# Shaping a minibinder against a sensor histidine kinase

The target comes from a two-component sensor histidine kinase of Acetivibrio straminisolvens, and may represent a single domain of that protein.

Target sequence: MEYVLDSNYNTMISIGNNLNVEFEVVDTMSQLIMTNSNVIEYLRDRGHENTRINNNAITAMYDISTKFNYVSSIYIFKEYKEYIHISRHLTNVDLNLVYSSLWRKEILEKRGACVIRVNGHGAFKKKFGEPLISVIRVINDIDTQKPIGIIVINLNIDILKNSFNDMTSDDRNFWYYAGGKIF

The starting minibinder, 73 residues long: MSEREREFFEFVRREVKRLLERPIEPEDVDDELLEIFDEYAEEFPDESSRTLVIFYLIAKFIVEAYLKRRKKR

The predicted pose of the binder on its target:
Amino acid sequence: MEYVLDSNYNTMISIGNNLNVEFEVVDTMSQLIMTNSNVIEYLRDRGHENTRINNNAITAMYDISTKFNYVSSIYIFKEYKEYIHISRHLTNVDLNLVYSSLWRKEILEKRGACVIRVNGHGAFKKKFGEPLISVIRVINDIDTQKPIGIIVINLNIDILKNSFNDMTSDDRNFWYYAGGKIF
Amino acid sequence: MSEREREFFEFVRREVKRLLERPIEPEDVDDELLEIFDEYAEEFPDESSRTLVIFYLIAKFIVEAYLKRRKKR
């Protein structure tokens, strides 16, 4: 390797700060979805599939998330292996893993705070392309304070990465200069 | 910047350098980085999942930028 990987501390800090901002936006999006009355109705409809209730919740999820092009999919899981989702790309979900105590333990221990994992810690397998970044939290019933579901928001890394390039456009050579002298 | 943040950036720098010192195919980058960050999570079990993913993404973006530039040359 011809060049020395020099520390560019400011580059790493800038990337990290931008990622933190986007994760806060996604955290806010998850809060908007889980407090939506149609989503709450879906979560409280125990163990029954109801097309009207499901479609109303799916519409709310779509309406809230459509402004954010880096959202690849959103899942809401409730009791009895029932779930709803919106997806822009085909993704296989491992329902046995999602409903296992091992996978759920960390999420429940956070008591509503977000857990962030690559590919939902194994729950999601993209057919092709880049890994997904999953923002996961338990949904608690606002009246009982008990868990009634889990929301997962899956982010597309490529689209998220492109938003950083736009943010640093004033120092356009910054990425290519750092790439020629990465750290 | 906290001492913990400095330790994470030093880890990222070291592991990115080690990864780029050998021939690596672009399609293998994600698997290699995920292995590296699984090992890190075992060494520092108190780190939040958010922090670990952020450093994984920082490492990933840097490695990909380097490989893209090397390919153009």
């Amino acid at each position: 390797m011809e060049y020395v990987l020099d520390s560019n501390y400011n580059t790493m800090i800038s990337i990290g700060n931008n990622l933190n901002v986007e994760f806060e936006v996604v955290d806010t999006m998850s809060q908007l979805i889980m407090t939506n009355s149609n989503v709450i109705e879906y979560l409280r409809d125990r163990g029954h599939e109801n097309t009207r209730i499901n479609n109303n919740a799916i519409t709310a999820m779509y309406d809230i998330s459509t402004k954010f092009n880096y959202v690849s999919s959103i899942y809401i899981f409730k009791e009895y292996k029932e779930y709803i989702h919106i997806s822009r790309h085909l993704t296989n979900v491992d329902l046995n893993l999602v409903y296992s105590s091992l996978w759920r333990k960390e999420i429940l221990e956070k008591r509503g705070a977000c857990v962030i994992r690559v590919n939902g810690h194994g729950a999601f397998k993209k057919k092709f392309g880049e890994p997904l970044i999953s923002v996961i939290r338990v949904i608690n019933d606002i009246d009982t304070q008990k868990p009634i579901g889990i929301i997962v928001i899956n982010l597309n890394i490529d689209i998220l990465k492109n938003s950083f390039n736009d943010m640093t456009s004033d120092d356009r050579n910054f990425w290519y200069y750092a790439g020629g002298k990465i750290f | 910047m906290s001492e913990r943040e400095r330790e994470f950036f030093e880890f990222v720098r070291r592991e990115v350098k080690r990864l780029l010192e050998r021939p690596i195919e672009p399609e293998d980058v994600d698997d290699e980085l995920l292995e590296i960050f699984d090992e890190y999570a075992e060494e520092f079990p108190d780190e939040s999942s958010r922090t670990l993913v952020i450093f994984y993404l920082i490492a990933k973006f840097i490695v990909e930028a380097y490989l893209k530039r090397r390919k153009k040359r």

The site spans both helices and strands of the target. Its helices supply nonpolar side chains such as Met12, Ile15, Leu19, Phe23, Ile157 and Phe164, and its strands add Ile116, Val118 and Ile133. Alongside these lie the charged Glu24, Glu130 and Lys161. The binder lays its third helix across this surface, with further contacts from its first and second helices.

All the structures and binding outcomes here come from computation, and none has been measured. Each mutant is compared with the parent sequence, meaning the best design up to that point, and every swap is made in the binder.

## 1. Alanine in place of Arg69

Arg69 sits late in the binder's third helix and has no lasting contact with the target. With alanine there, predicted binding is about the same, so the parent sequence stays.

Ala69 rests against the target's Tyr176, as does the binder's Arg73, while the binder's Lys17 reaches target Phe183. These additions lie outside the main site and appear to contribute little.

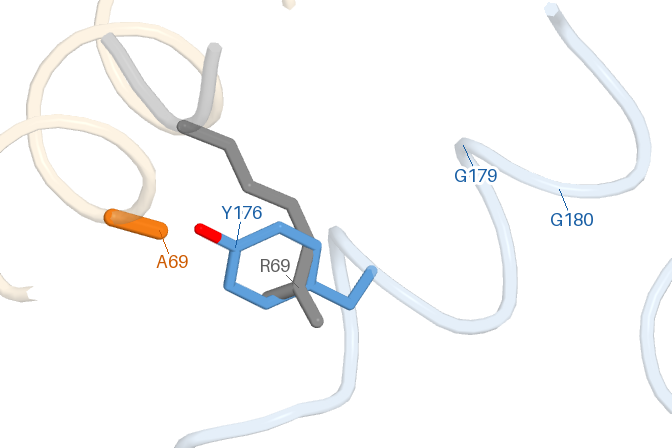
Alanine (new side chain, orange) in place of Arg69 (old side chain, gray), with target Tyr176, Gly179 and Gly180 in blue. Only one of the repeated predictions is pictured each time, with dashes for its possible hydrogen bonds; the text goes by what most predictions agree on, which may be fewer bonds.

## 2. Threonine in place of Arg69

The same unengaged arginine now becomes threonine, which is small, polar and branched. The mutant comes out level in the prediction, and Arg69 is retained.

Thr69 finds no regular partner, although binder Val16 meets target Phe183 and binder Ser49 leans on target Ile116. Three quite different side chains fare alike at position 69, suggesting that the interface asks little of it.

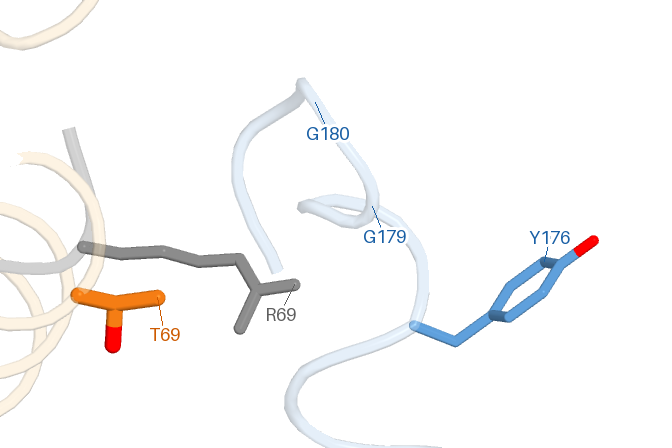
Threonine in place of Arg69, near target Tyr176, Gly179 and Gly180.

## 3. Alanine in place of Ile62

Ile62, on the binder's third helix, only grazes the target's Met12. Trimming it to alanine leaves predicted binding essentially unchanged, and the swap is not adopted.

Ala62 brushes target Phe164 and Trp175, while binder Phe9 trades target Ile13 for Tyr177. The isoleucine's contact is probably too light for its bulk to be missed.

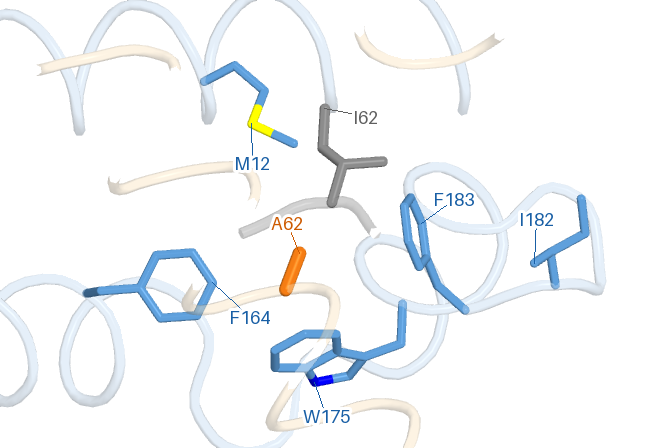
Alanine in place of Ile62, with target residues including Met12, Phe164 and Trp175.

## 4. Leucine in place of Phe8

Phe8 belongs to the binder's first helix and does not consistently touch the target. Leucine keeps the position nonpolar but removes the ring. This mutant comes out ahead in the prediction and becomes the parent sequence.

Leu8 has no settled target partner either, so contacts do not explain the gain. Leucine generally favors helices more than phenylalanine does, and it may suit the binder's own fold better.

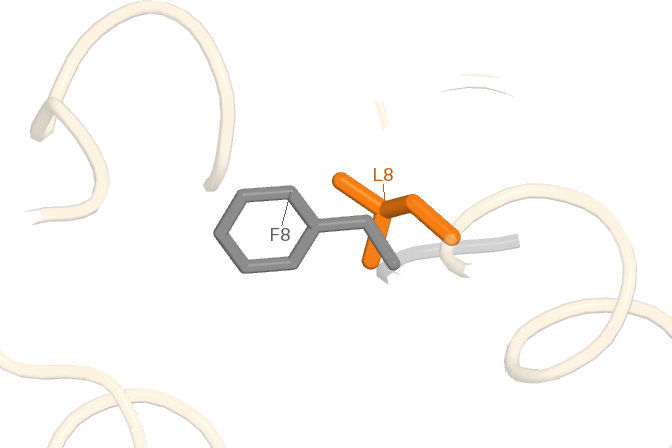
Leucine in place of Phe8, with no target residue near enough to show.

## 5. Proline in place of Arg6

In the new parent sequence, Arg6 lies early in the first helix, against the target's Tyr9. Proline removes its charge and restricts the backbone. Predicted binding is stronger, and Pro6 is carried forward along with Leu8.

The proline makes no lasting target contact. Elsewhere, binder Val12 meets target Met12, and binder Ser49 gains a hydrogen bond to target Glu106 and a contact with Arg117. Binder Met1 leaves target Tyr9, while binder Arg50 gives up its hydrogen bond to the backbone of target Asn20 and its close packing against Glu24. Proline is often tolerated near the start of a helix, and here it may adjust how the binder seats itself.

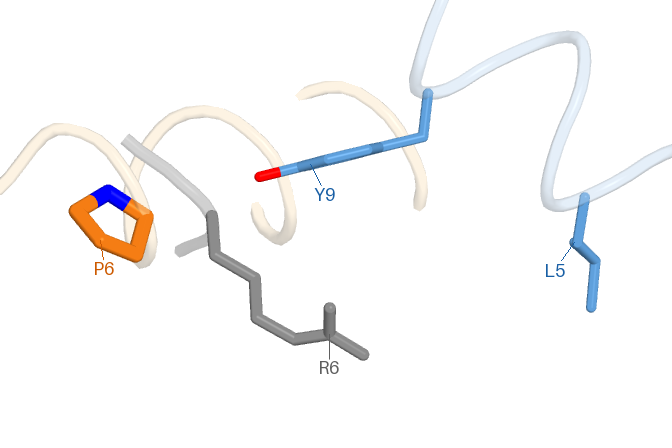
Proline in place of Arg6, beside target Leu5 and Tyr9.

## 6. Glutamate in place of Pro6

The newly installed proline, which has no regular target partner, gives way to a flexible, negatively charged glutamate. The modelled interface deteriorates, so Pro6 stays.

Glu6 is likewise unengaged, and the hydrogen bond from binder Ser49 to target Glu106 disappears. Since proline outperforms both arginine and glutamate, its advantage plausibly comes from backbone shape more than from removing a positive charge.

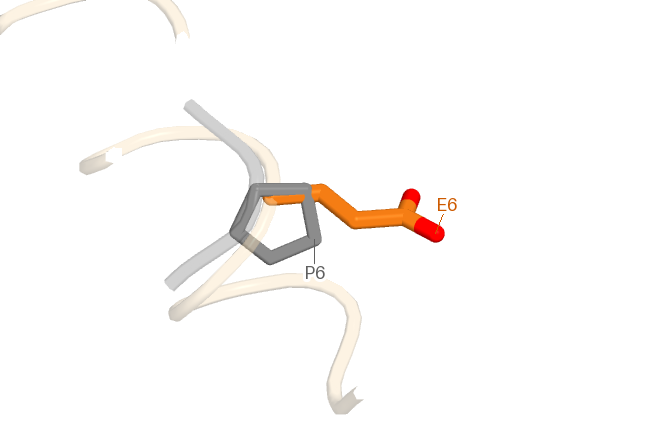
Glutamate in place of Pro6, with no target residue within drawing range.

## 7. Tyrosine in place of Phe37

Phe37, in the binder's second helix, makes no sustained contact with the target, and tyrosine adds just a hydroxyl group to its ring. The result is expected to be a much weaker binder and is set aside.

Tyr37 does reach target Val118. However, binder Val12 loses target Met12, and binder Ser49 exchanges target Glu106 and Arg117 for packing against Ile116. The hydroxyl may be hard to accommodate in nonpolar surroundings, at a cost that outweighs the new contact.

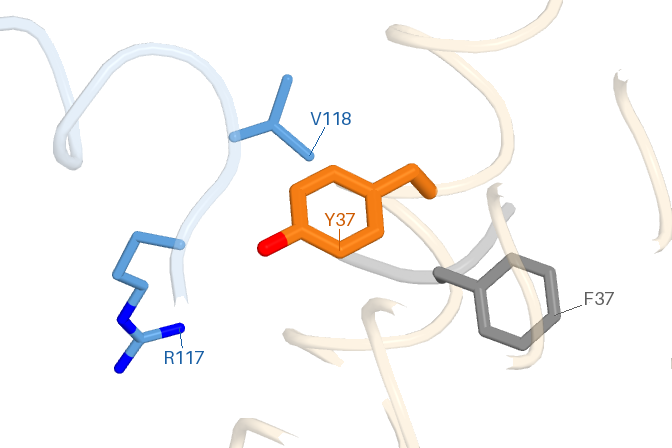
Tyrosine in place of Phe37, next to target Arg117 and Val118.

## 8. Asparagine in place of Ala65

Ala65 is a small residue in the binder's third helix with no consistent target contact. With the larger, polar asparagine, the mutant falls far behind in the prediction, and alanine is kept.

Asn65 gains no partner, and the binder shifts. Its Ser49 loses target Glu106 and Arg117, and its Ile58 leaves target Gly16. Asparagine is a poorer helix former and may also need more room than this position offers.

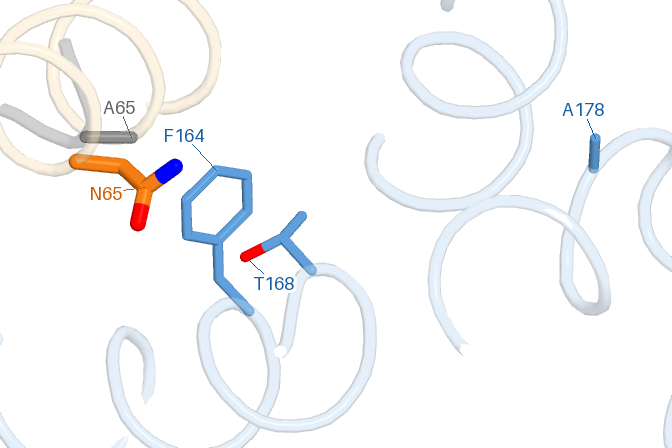
Asparagine in place of Ala65, with target Phe164, Thr168 and Ala178.

## 9. Isoleucine in place of Arg50

Early in the binder's third helix, Arg50 forms a hydrogen bond with target Asn20 and a salt bridge with Glu24, while lying against Phe23 and Ile116. Swapping in isoleucine makes predicted binding far weaker, so the arginine remains.

Ile50 preserves both nonpolar contacts but can make neither polar interaction. That points to arginine's charged tip as an important part of its contribution.

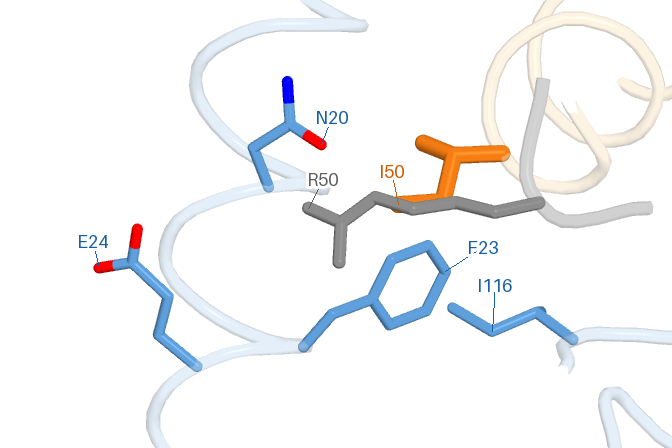
Isoleucine in place of Arg50, among target Asn20, Phe23, Glu24 and Ile116.

## 10. Proline in place of Ile54

One turn along the same helix, the binder's Ile54 rests on target Phe23. The proline mutant comes out far behind in the prediction and is dropped.

No reliable bound arrangement emerges, so its contacts cannot be read. Proline lacks the backbone hydrogen needed to continue a helix's hydrogen bonding. Unlike position 6, this one lies within the main binding helix, where a kink would probably disturb many contacts.

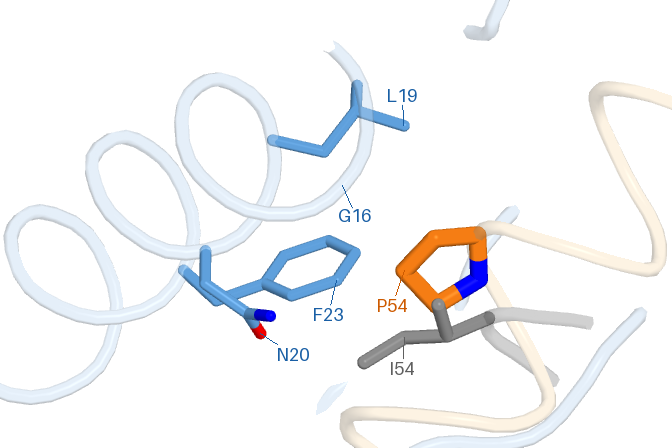
Proline in place of Ile54, with target Gly16, Leu19, Asn20 and Phe23.

## 11. Glycine in place of Lys60

Lys60, on the binder's third helix, forms a salt bridge with target Glu130 and lies along Ile157. Glycine removes the side chain entirely. The modelled interface deteriorates sharply, and the parent sequence stands.

Both contacts vanish and the binder moves. Its Val12, Ser49 and Ile58 lose target Met12, Glu106 and Gly16 respectively, although its Arg50 regains the hydrogen bond to the backbone of target Asn20. Lost charge pairing, lost packing and a more flexible helix could all contribute, and this swap cannot separate them.

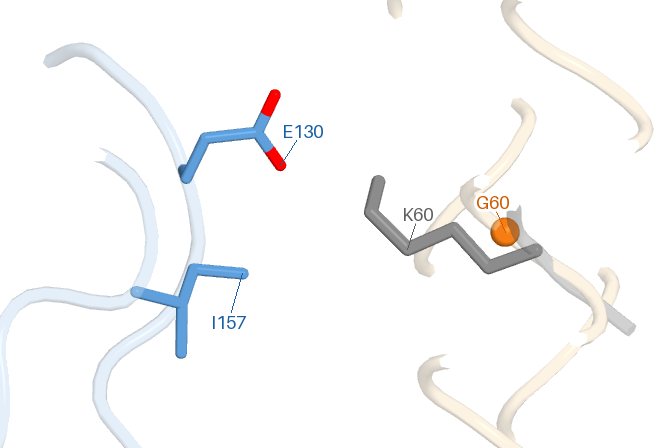
Glycine in place of Lys60, opposite target Glu130 and Ile157.

## 12. Methionine in place of Leu57

From the middle of the binder's third helix, Leu57 nestles among target Leu19, Ile133 and Ile157. Methionine is similar in size but unbranched. Predicted binding is weaker, so leucine keeps its place.

Met57 touches the same residues, yet the binder shifts position. This hydrophobic patch seems sensitive to shape, and the longer, more flexible side chain may fill it less neatly.

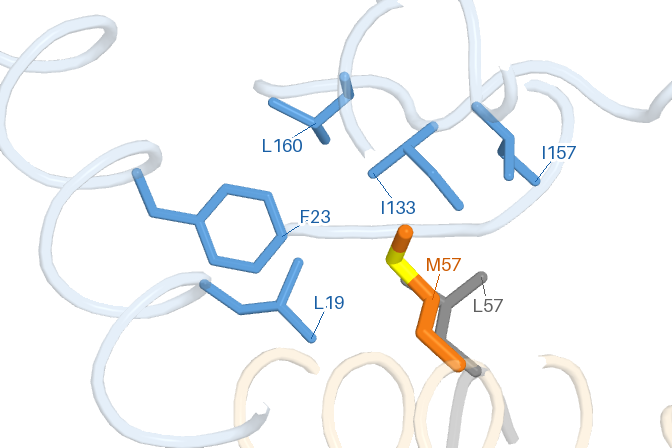
Methionine in place of Leu57, with target Leu19, Phe23, Ile133, Ile157 and Leu160.

## 13. Lysine in place of Val53

The binder's Val53, also on the third helix, sits against the target's strands at Ile116, Arg117 and Ile133. With lysine there, the design is expected to be a far weaker binder and is not carried forward.

The prediction cannot place this mutant on the target with confidence. A long, positive side chain probably fits badly into a largely nonpolar space, especially beside the target's Arg117.

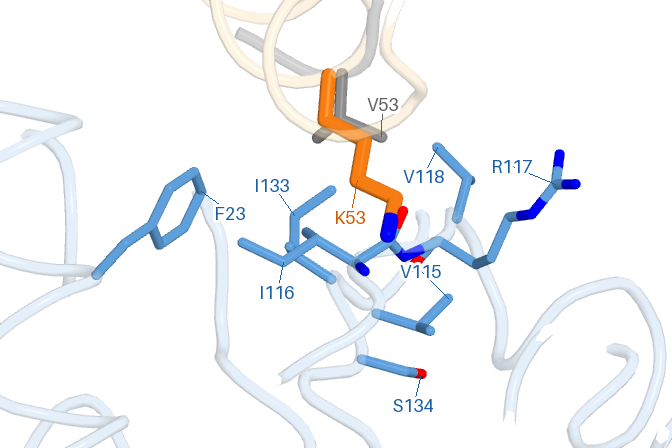
Lysine in place of Val53, overlaid on the parent sequence's bound position, with target residues including Ile116, Arg117 and Ile133.

## 14. Glycine in place of Phe61

The ring of binder Phe61 extends from the third helix to target Ile15, Ile157, Lys161 and Phe164. Replacing it with glycine greatly weakens predicted binding, and Phe61 stays.

Gly61 only skims Phe164. As the binder repositions, its Val12 loses target Met12 and its Ser49 loses target Glu106 and Arg117, while its Ser49 and Ile54 settle against target Ile116 and Asn20 respectively. The missing ring likely leaves a hydrophobic gap, and glycine may also loosen the helix.

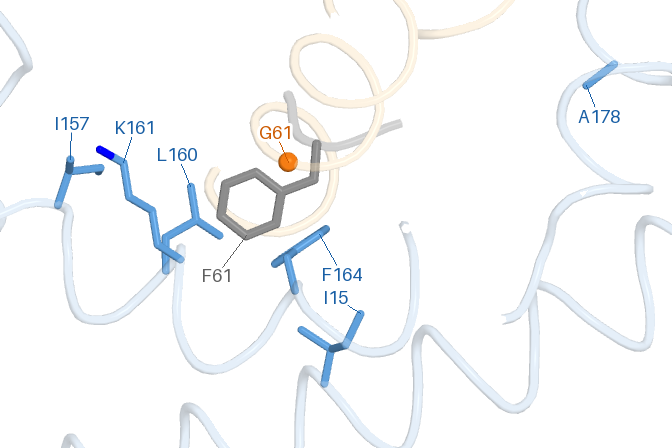
Glycine in place of Phe61, with target residues including Ile15, Ile157, Lys161 and Phe164.

## 15. Valine in place of Leu57

The binder's Leu57, which touches target Leu19, Ile133 and Ile157, is now shortened to valine. This mutant trails the parent sequence by a wide margin in the prediction and is discarded.

Val57 still meets Leu19 and Ile133 but no longer reaches Ile157. The binder shifts, separating its Val12 from target Met12 and its Ser49 from target Glu106 and Arg117. Taken with methionine's milder setback, this suggests that the position needs both leucine's reach and its shape.

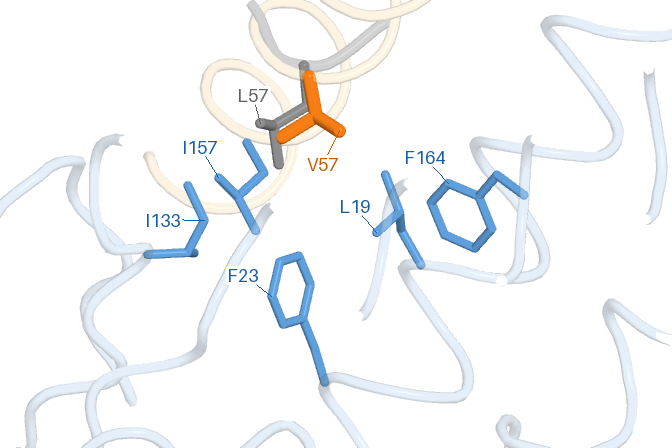
Valine in place of Leu57, with target Leu19, Phe23, Ile133, Ile157 and Phe164.

## 16. Leucine in place of Phe9

Phe9, on the binder's first helix, lies against target Tyr9, Met12 and Ile13. With leucine there, the modelled interface deteriorates, and phenylalanine is retained.

Leu9 keeps the same partners, but the binder sits differently. Its Arg50 presses against target Glu24 and its Ile54 against target Gly16 and Asn20, while its Ser49 loses target Glu106 and Arg117. A broad aromatic ring may cover this patch better, even though the same swap helps next door at position 8.

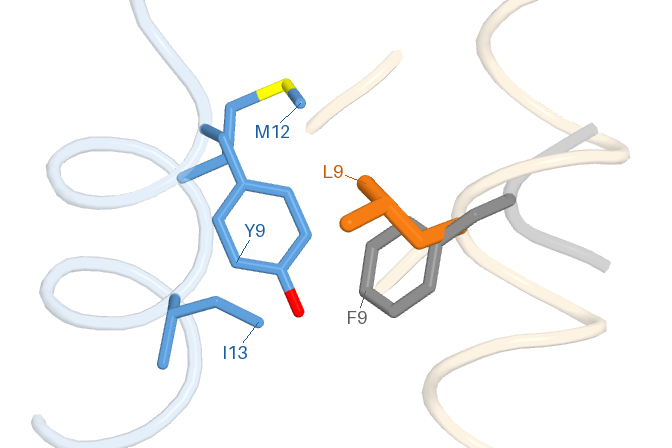
Leucine in place of Phe9, facing target Tyr9, Met12 and Ile13.

## The resulting design and what the target wants

The best design carries leucine in place of Phe8 and proline in place of Arg6, and its predicted binding is much stronger than that of the starting minibinder.

Final sequence: MSEREPELFEFVRREVKRLLERPIEPEDVDDELLEIFDEYAEEFPDESSRTLVIFYLIAKFIVEAYLKRRKKR

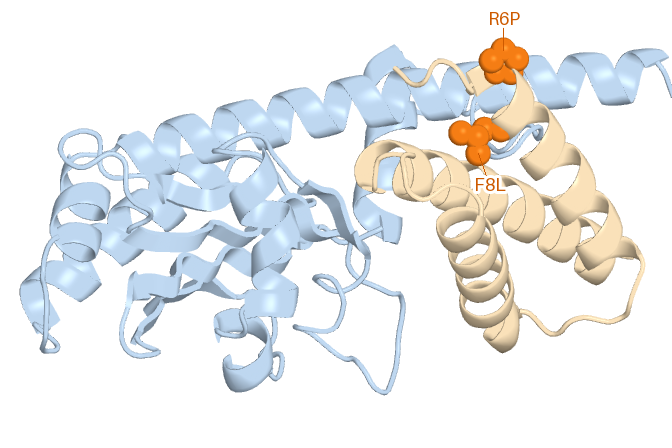
The final complex, with the target in pale blue, the binder in pale orange and the changed side chains, Pro6 and Leu8, as orange spheres.

The predictions favor an unbroken third helix with a closely fitted hydrophobic face. On the binder, that means compact Val53 against the target's strands, Leu57 reaching target Leu19, Ile133 and Ile157, and bulky Phe61 between the target's helices. Binder Ile54 and Ile58 extend this face, and aromatic Phe9 covers the patch around target Met12.

They also favor positive side chains at binder positions 50 and 60, paired with target Glu24 and Glu130. Away from direct contact, they prefer Pro6, Leu8, Phe37 and Ala65 in the binder, while positions 62 and 69 tolerate the swaps tried.

By the same predictions, a binder should avoid charge at position 53, proline or glycine on the third helix's contact face, smaller side chains at the hydrophobic anchors, and added polar bulk at positions 37 and 65.